# Fitting a nanobody to the acetolactate synthase small subunit

The starting design is a 118-residue nanobody that the prediction cannot place with confidence on its target, the acetolactate synthase small subunit from Brevibacillus (possibly one domain of it). Every verdict on binding comes from a predicted interface, so structures and outcomes alike are computed, not measured.

Starting design: EVQLVESGGGLVQPGGSLTLSCAASGSTSGINTMAWYRQAPGKKRELVAGITRGGSTFYADSVKGRFTISRDNAKNSVYLQMNSLRAEDTAVYYCAVSYKYSDPRWHWGQGTLVTVSS

Target: MNEQTIQMMVVNHPATFIRILGVYSRRGIRIDRMSINRADQQHLSNVRITVQCDSSMIDQLIKQLAKQIDVINVFKCSDRNIASKNNNQTKE

Backbone model:
Amino acid sequence: MNEQTIQMMVVNHPATFIRILGVYSRRGIRIDRMSINRADQQHLSNVRITVQCDSSMIDQLIKQLAKQIDVINVFKCSDRNIASKNNNQTKE
Amino acid sequence: EVQLVESGGGLVQPGGSLTLSCAASGSTSGINTMAWYRQAPGKKRELVAGITRGGSTFYADSVKGRFTISRDNAKNSVYLQMNSLRAEDTAVYYCAVSYKYSDPRWHWGQGTLVTVSS
Repeated sequence: MNEQTIQMMVVNHPATFIRILGVYSRRGIRIDRMSINRADQQHLSNVRITVQCDSSMIDQLIKQLAKQIDVINVFKCSDRNIASKNNNQTKE
Repeated sequence: EVQLVESGGGLVQPGGSLTLSCAASGSTSGINTMAWYRQAPGKKRELVAGITRGGSTFYADSVKGRFTISRDNAKNSVYLQMNSLRAEDTAVYYCAVSYKYSDPRWHWGQGTLVTVSS
């Protein structure tokens, strides 16, 4: 089991967050960290969730998250790259 | 590699209308969301409108009721109908696309200038 971070862009609707957390809860996955940051896009949010899971479980989780209504995109990212990635994208 | 080509920008009087178009080519498989952003001089690039492959739309509050986004999935194209244009809508408008899974970045076109002026 490894620490894995999933990042999503979502429509900022209250039911969206409950559905996302339900995916983790139904699979019994412990959440180590969660952040929700309003994106510069109106009504959109960046959601980052850090969990302990193996590679097969993370792929299944990503597929289930991608099915949730109002999830625009979803991808695995390393814990190390979260802050650096945002800064790099802003400069570009 | 995806290429985005915007068109339809120009000079228009306040209260006027324009339609922006953007065609995606190249690596278009897996595009989920197509969007328009804009950037006025000295300001940060901001979201104007977006539309998912399934047709769900979202808009900046400043353009709701005036702008309409649509897409043609067969042509990999997105359109922005801009009505009741105001001086504050003057900006370079950028087409943007996002993939569902593998690429966290927005991919940008070169932009098309919209000037709203008497």

Numbering is sequential along each chain and follows no antibody scheme. Residues belong to the binder unless labelled as the target's. Each candidate is made from the incumbent, the best design so far.

## CDR1 and CDR3

The first candidate combines T33N+Y101W+W106R, at positions with no assignable contacts in the starting design. It ranks worse and is dropped. Its pose is also uncertain, so no contact explains the result.

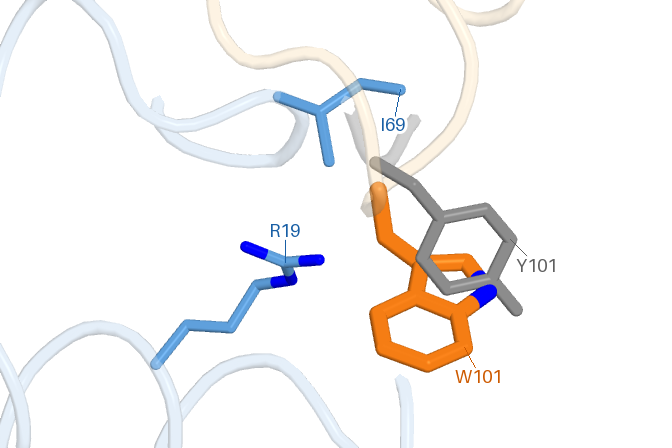
Y101W near target R19 and I69, with the old binder laid onto the new pose, the old side chain gray, the new one orange and target residues blue. Only one of the repeated predictions is pictured each time, with dashes for its possible hydrogen bonds; only those that persist from model to model count as bonds in the text.

K100I replaces a CDR3 lysine whose contacts are likewise unknown. Predicted affinity increases greatly, and this candidate becomes the incumbent. The binder now has a defined pose, in which I100 lies against target A66 and V74 and forms a backbone-to-backbone hydrogen bond with target V74. A branched hydrocarbon probably suits this nonpolar spot between helix and strand better than a flexible, charged lysine.

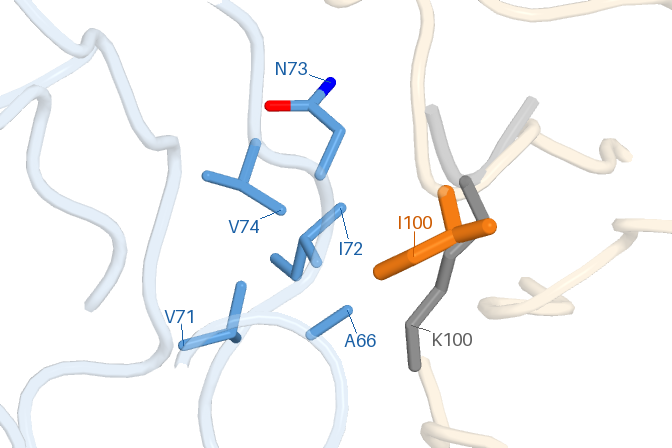
K100I beside target A66 and V71 through V74.

S102I changes a CDR3 serine that only grazes target N73, V74 and F75. The candidate comes out far behind in the prediction. Isoleucine makes no closer contact, and framework D61 loses its backbone hydrogen bond to target Q42. The added bulk may disturb the loop and shift the binder.

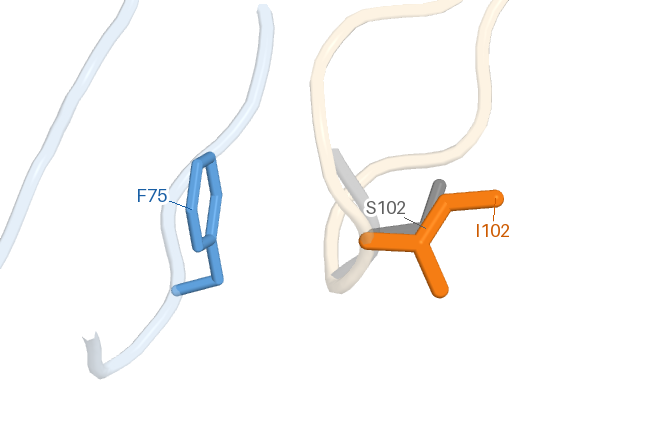
S102I beside target F75.

## CDR2, CDR3 and the target's sheet

In T57Q+F58V+D103H, the CDR2 threonine bonds through its backbone to target H13, the phenylalanine covers target V11, L44 and I72, and the CDR3 aspartate rests on target F75. The combination underperforms badly in silico. Q57 and H103 keep the old contacts, while V58 exchanges target I72 for H43. L47 gains contact with target L44, but D61 loses its hold on target Q42. Valine may be too small for this hydrophobic patch, although its effect is not isolated.

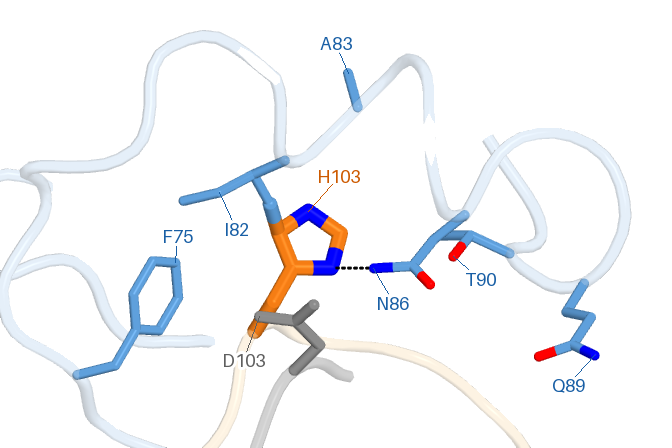
D103H with target F75, I82, A83 and N86 among the surrounding residues.

P104E replaces a CDR3 proline that sits against target M9 and F75. Predicted affinity is essentially unchanged, and the incumbent stays. Glutamate finds no lasting partner on the target, which suggests that the proline's contacts contribute little.

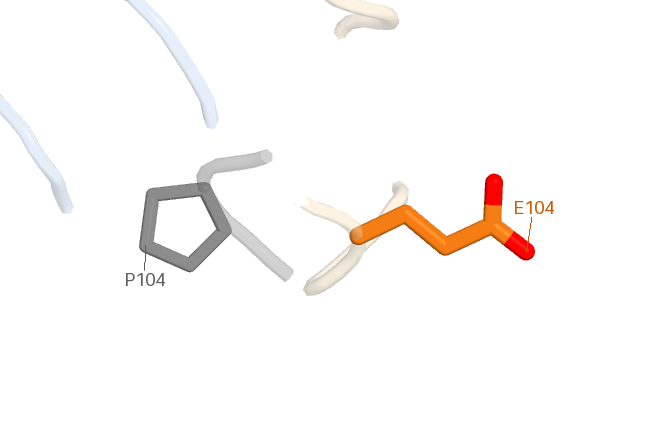
P104E, with the old binder laid onto the new pose and no target residue near enough to draw.

S56L alters a CDR2 serine that touches target I69 and D70 and hydrogen-bonds to the latter. It ranks far worse. Leucine reaches target V11 and H13 as well, but cannot make the serine's bond. The bond from T57 to target H13 and the packing of D61 against target Q42 also disappear. A small polar group seems more useful here than extra hydrophobic contact.

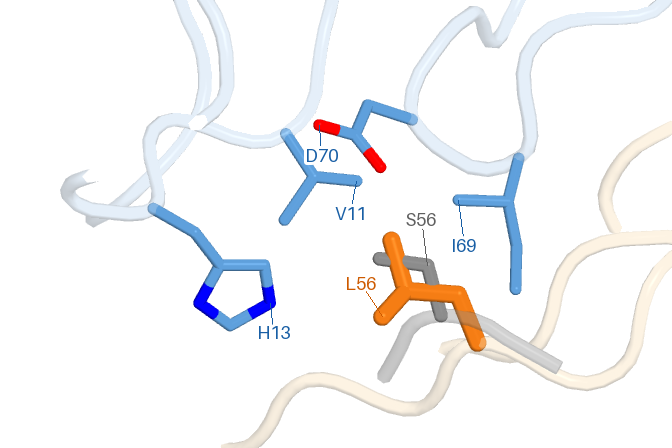
S56L among target V11, H13, I69 and D70.

Y99F removes the hydroxyl from a CDR3 tyrosine in marginal contact with target I72 and N73. Predicted affinity decreases sharply. Phenylalanine brushes the same residues, so the contacts do not explain the loss. The hydroxyl might support the loop's own shape.

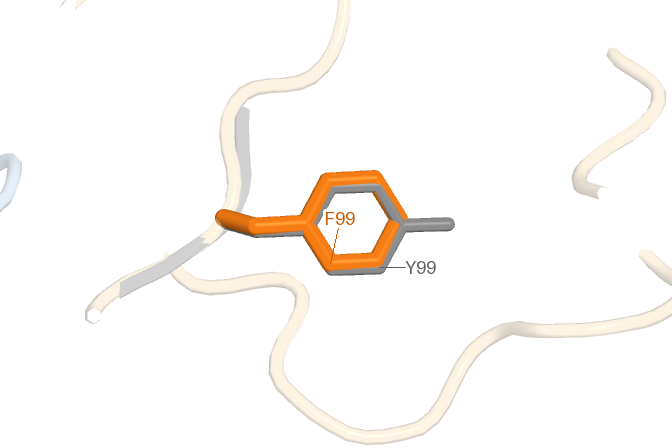
Y99F, with no target residue near enough to draw.

I100T replaces the isoleucine that lies against target A66 and V74 and bonds to the valine's backbone. The candidate falls far behind in the prediction. Threonine keeps the backbone bond but loses both packing contacts, and the bonds from Y37 to target Q41 and from T57 to target H13 vanish. Both side chains branch at the beta carbon, so isoleucine's greater nonpolar bulk is the likely difference.

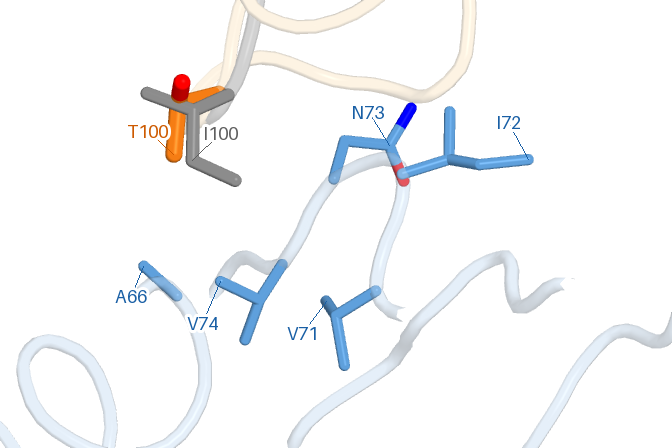
I100T beside target A66 and V71 through V74.

## The target's helix and neighboring loops

G54R+T57R+R105S changes a CDR2 glycine that skims target I69, the threonine whose backbone bonds to target H13, and a CDR3 arginine with no consistent target contact. It outperforms the incumbent in silico, and all three substitutions are carried forward. R54 lies along target K67 and I69 and hydrogen-bonds to the backbone of that lysine. R57 keeps the existing bond, and S105 remains unengaged. Arginine is well suited to the exposed carbonyls at a helix end, making R54 a plausible contributor, but the credit cannot be divided.

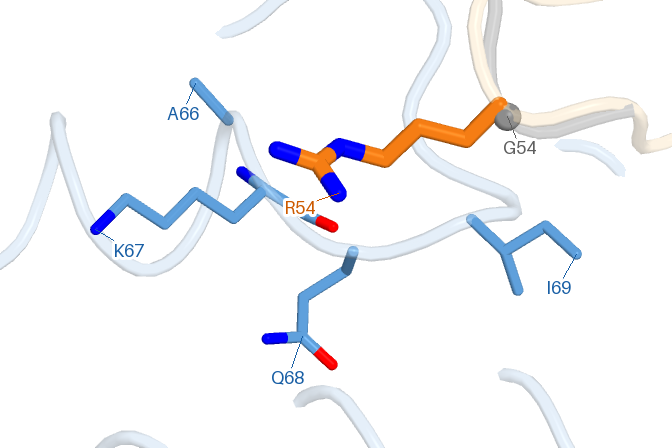
G54R beside target A66, K67, Q68 and I69.

S98A trims a CDR3 serine that just reaches target I72. It ranks about level with the incumbent and is not kept. Alanine makes the same faint contact, so this hydroxyl appears dispensable.

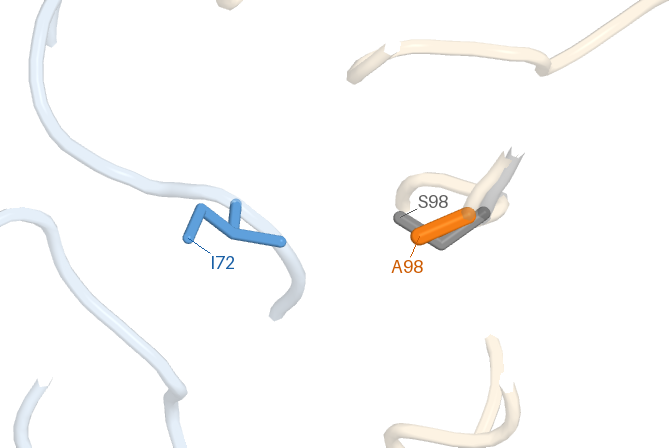
S98A beside target I72.

T33I+G55E+I100L spans all three loops. In the incumbent, T33 rests on target I72, G55 grazes target I69, and I100 contacts target A66 and V74. A large decrease in predicted affinity follows. I33 keeps its contact, E55 has no stable partner, and L100 retains its backbone bond but stops packing against target V74. T52 loses its bond to the target I69 backbone, and R54 lets go of target K67. New contacts from S98 to target N73 and P104 to target Q7 do not compensate. CDR2 seems displaced, though any of the substitutions could be responsible.

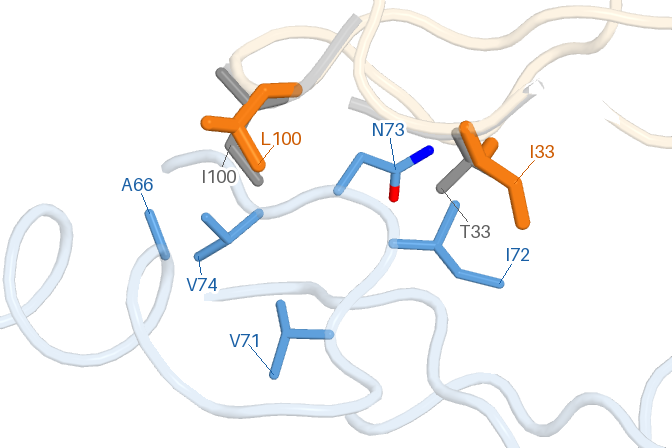
I100L and T33I with target A66 and V71 through V74.

W106T shrinks a CDR3 tryptophan that lightly touches target Q41. The candidate comes out behind in the prediction. Threonine makes no sustained contact, and framework Y37 loses its hydrogen bond to target Q41. The large ring may help hold that pair in position.

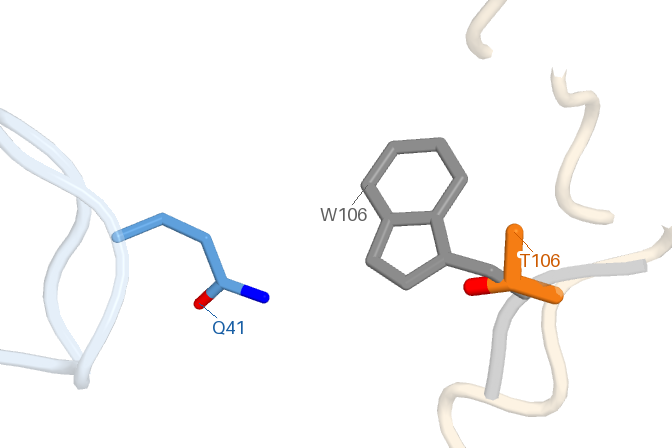
W106T near target Q41.

## The junction of target helix and strand

I100K restores the original lysine in place of the isoleucine nestled against target A66 and V74. It underperforms by a wide margin in silico. Lysine keeps the backbone bond and the contact with target A66, but neither it nor Y101 now packs against target V74. As with threonine, the backbone bond appears insufficient without side-chain cover over that valine.

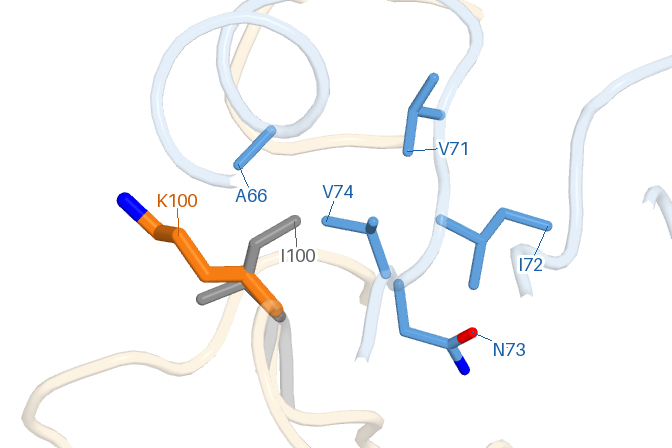
I100K beside target A66 and V71 through V74.

R54K+S56I+Y101A replaces an arginine that engages target K67 and I69, a serine now hydrogen-bonded to target H13 and D70, and a tyrosine spread over target I62, A66 and V74. The candidate ranks far worse. It has no reliable pose, so new contacts cannot be assigned. Removing the guanidinium group, the serine hydroxyl and the aromatic ring together probably weakens several anchors at once.

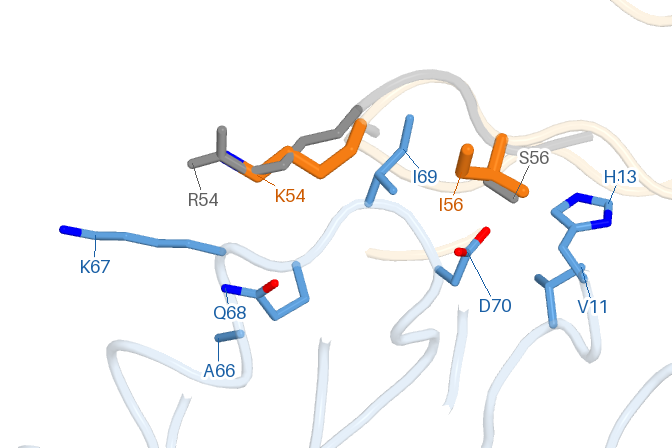
S56I and R54K, with the variant laid onto the earlier design's pose, near target H13, K67, I69 and D70.

Y101W+S102W+D103Y enlarges three consecutive CDR3 residues. The tyrosine contacts target I62, A66 and V74, the serine skims target N73 through F75, and the aspartate meets target F75. Predicted affinity decreases steeply. W101 and Y103 keep the same partners, and W102 remains peripheral. P104 gains contact with target N73, but Y37 loses its bond to target Q41 and D61 separates from target Q42. The bulkier loop may tilt the framework away.

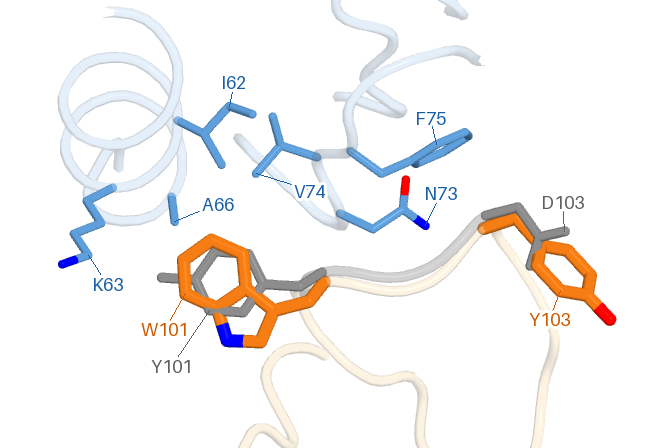
Y101W and D103Y with target I62, K63, A66 and N73 through F75.

T33I, this time alone, replaces the CDR1 threonine resting on target I72. It comes out far behind in the prediction. Isoleucine still touches that residue and P104 gains target N73, but F58 loses its own contact with target I72, perhaps through crowding. This substitution could account for the poor ranking of T33I+G55E+I100L, which leaves the individual effects of G55E and I100L unresolved.

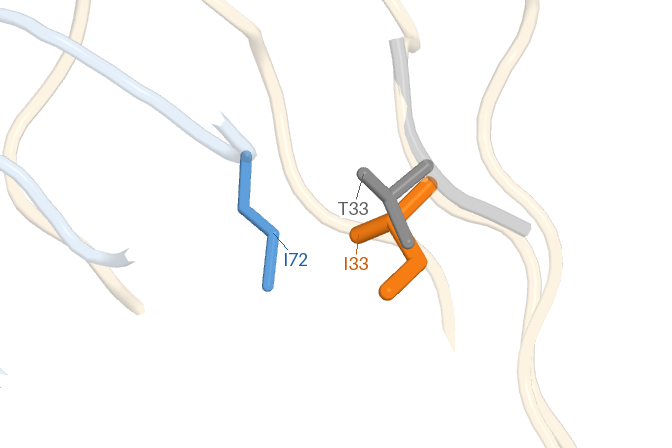
T33I beside target I72.

## The whole interface

The best design overall carries G54R+T57R+K100I+R105S. It ranks far better than the start and has a confidently predicted interface.

Final design: EVQLVESGGGLVQPGGSLTLSCAASGSTSGINTMAWYRQAPGKKRELVAGITRRGSRFYADSVKGRFTISRDNAKNSVYLQMNSLRAEDTAVYYCAVSYIYSDPSWHWGQGTLVTVSS

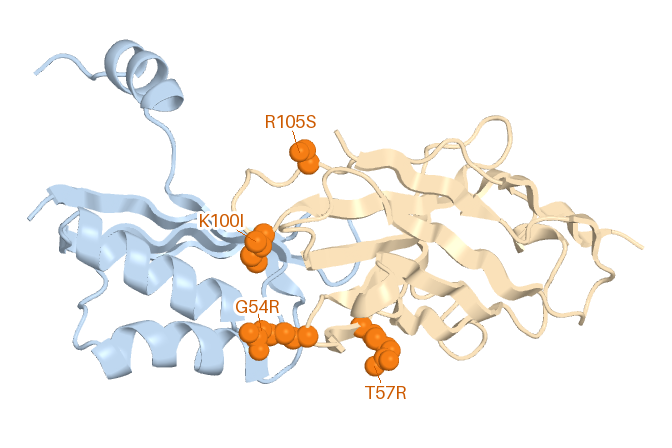
The final complex, with the target pale blue, the binder pale orange and side chains that differ from the start shown as orange spheres.

The predictions favor hydrophobic cover where the target's helix meets its strand. Isoleucine at position 100 is the clearest preference, packing against target A66 and V74 while its backbone bonds to the strand. Y101 extends that cover to target I62. Nearby, T33 and the aromatic F58 share target I72, and N32 bonds to the backbone of target V71 and I72.

Around the target's loops, the predictions favor hydrogen bonds. A small serine at position 56 reaches target H13 and D70, T52 bonds to the target I69 backbone, and the backbone at position 57 bonds to target H13. Arginine at 54 engages target K67, although its benefit appears only in combination. Framework Y37 and D61 hold target Q41 through H43.

Alanine at 98 and glutamate at 104 are tolerated. The predictions disfavor lysine or threonine at 100, larger aliphatic side chains at 33, 56 and 102, and crowding positions 101 to 103 with large aromatics. They also favor keeping Y99 and W106, even though both make little direct contact with the target.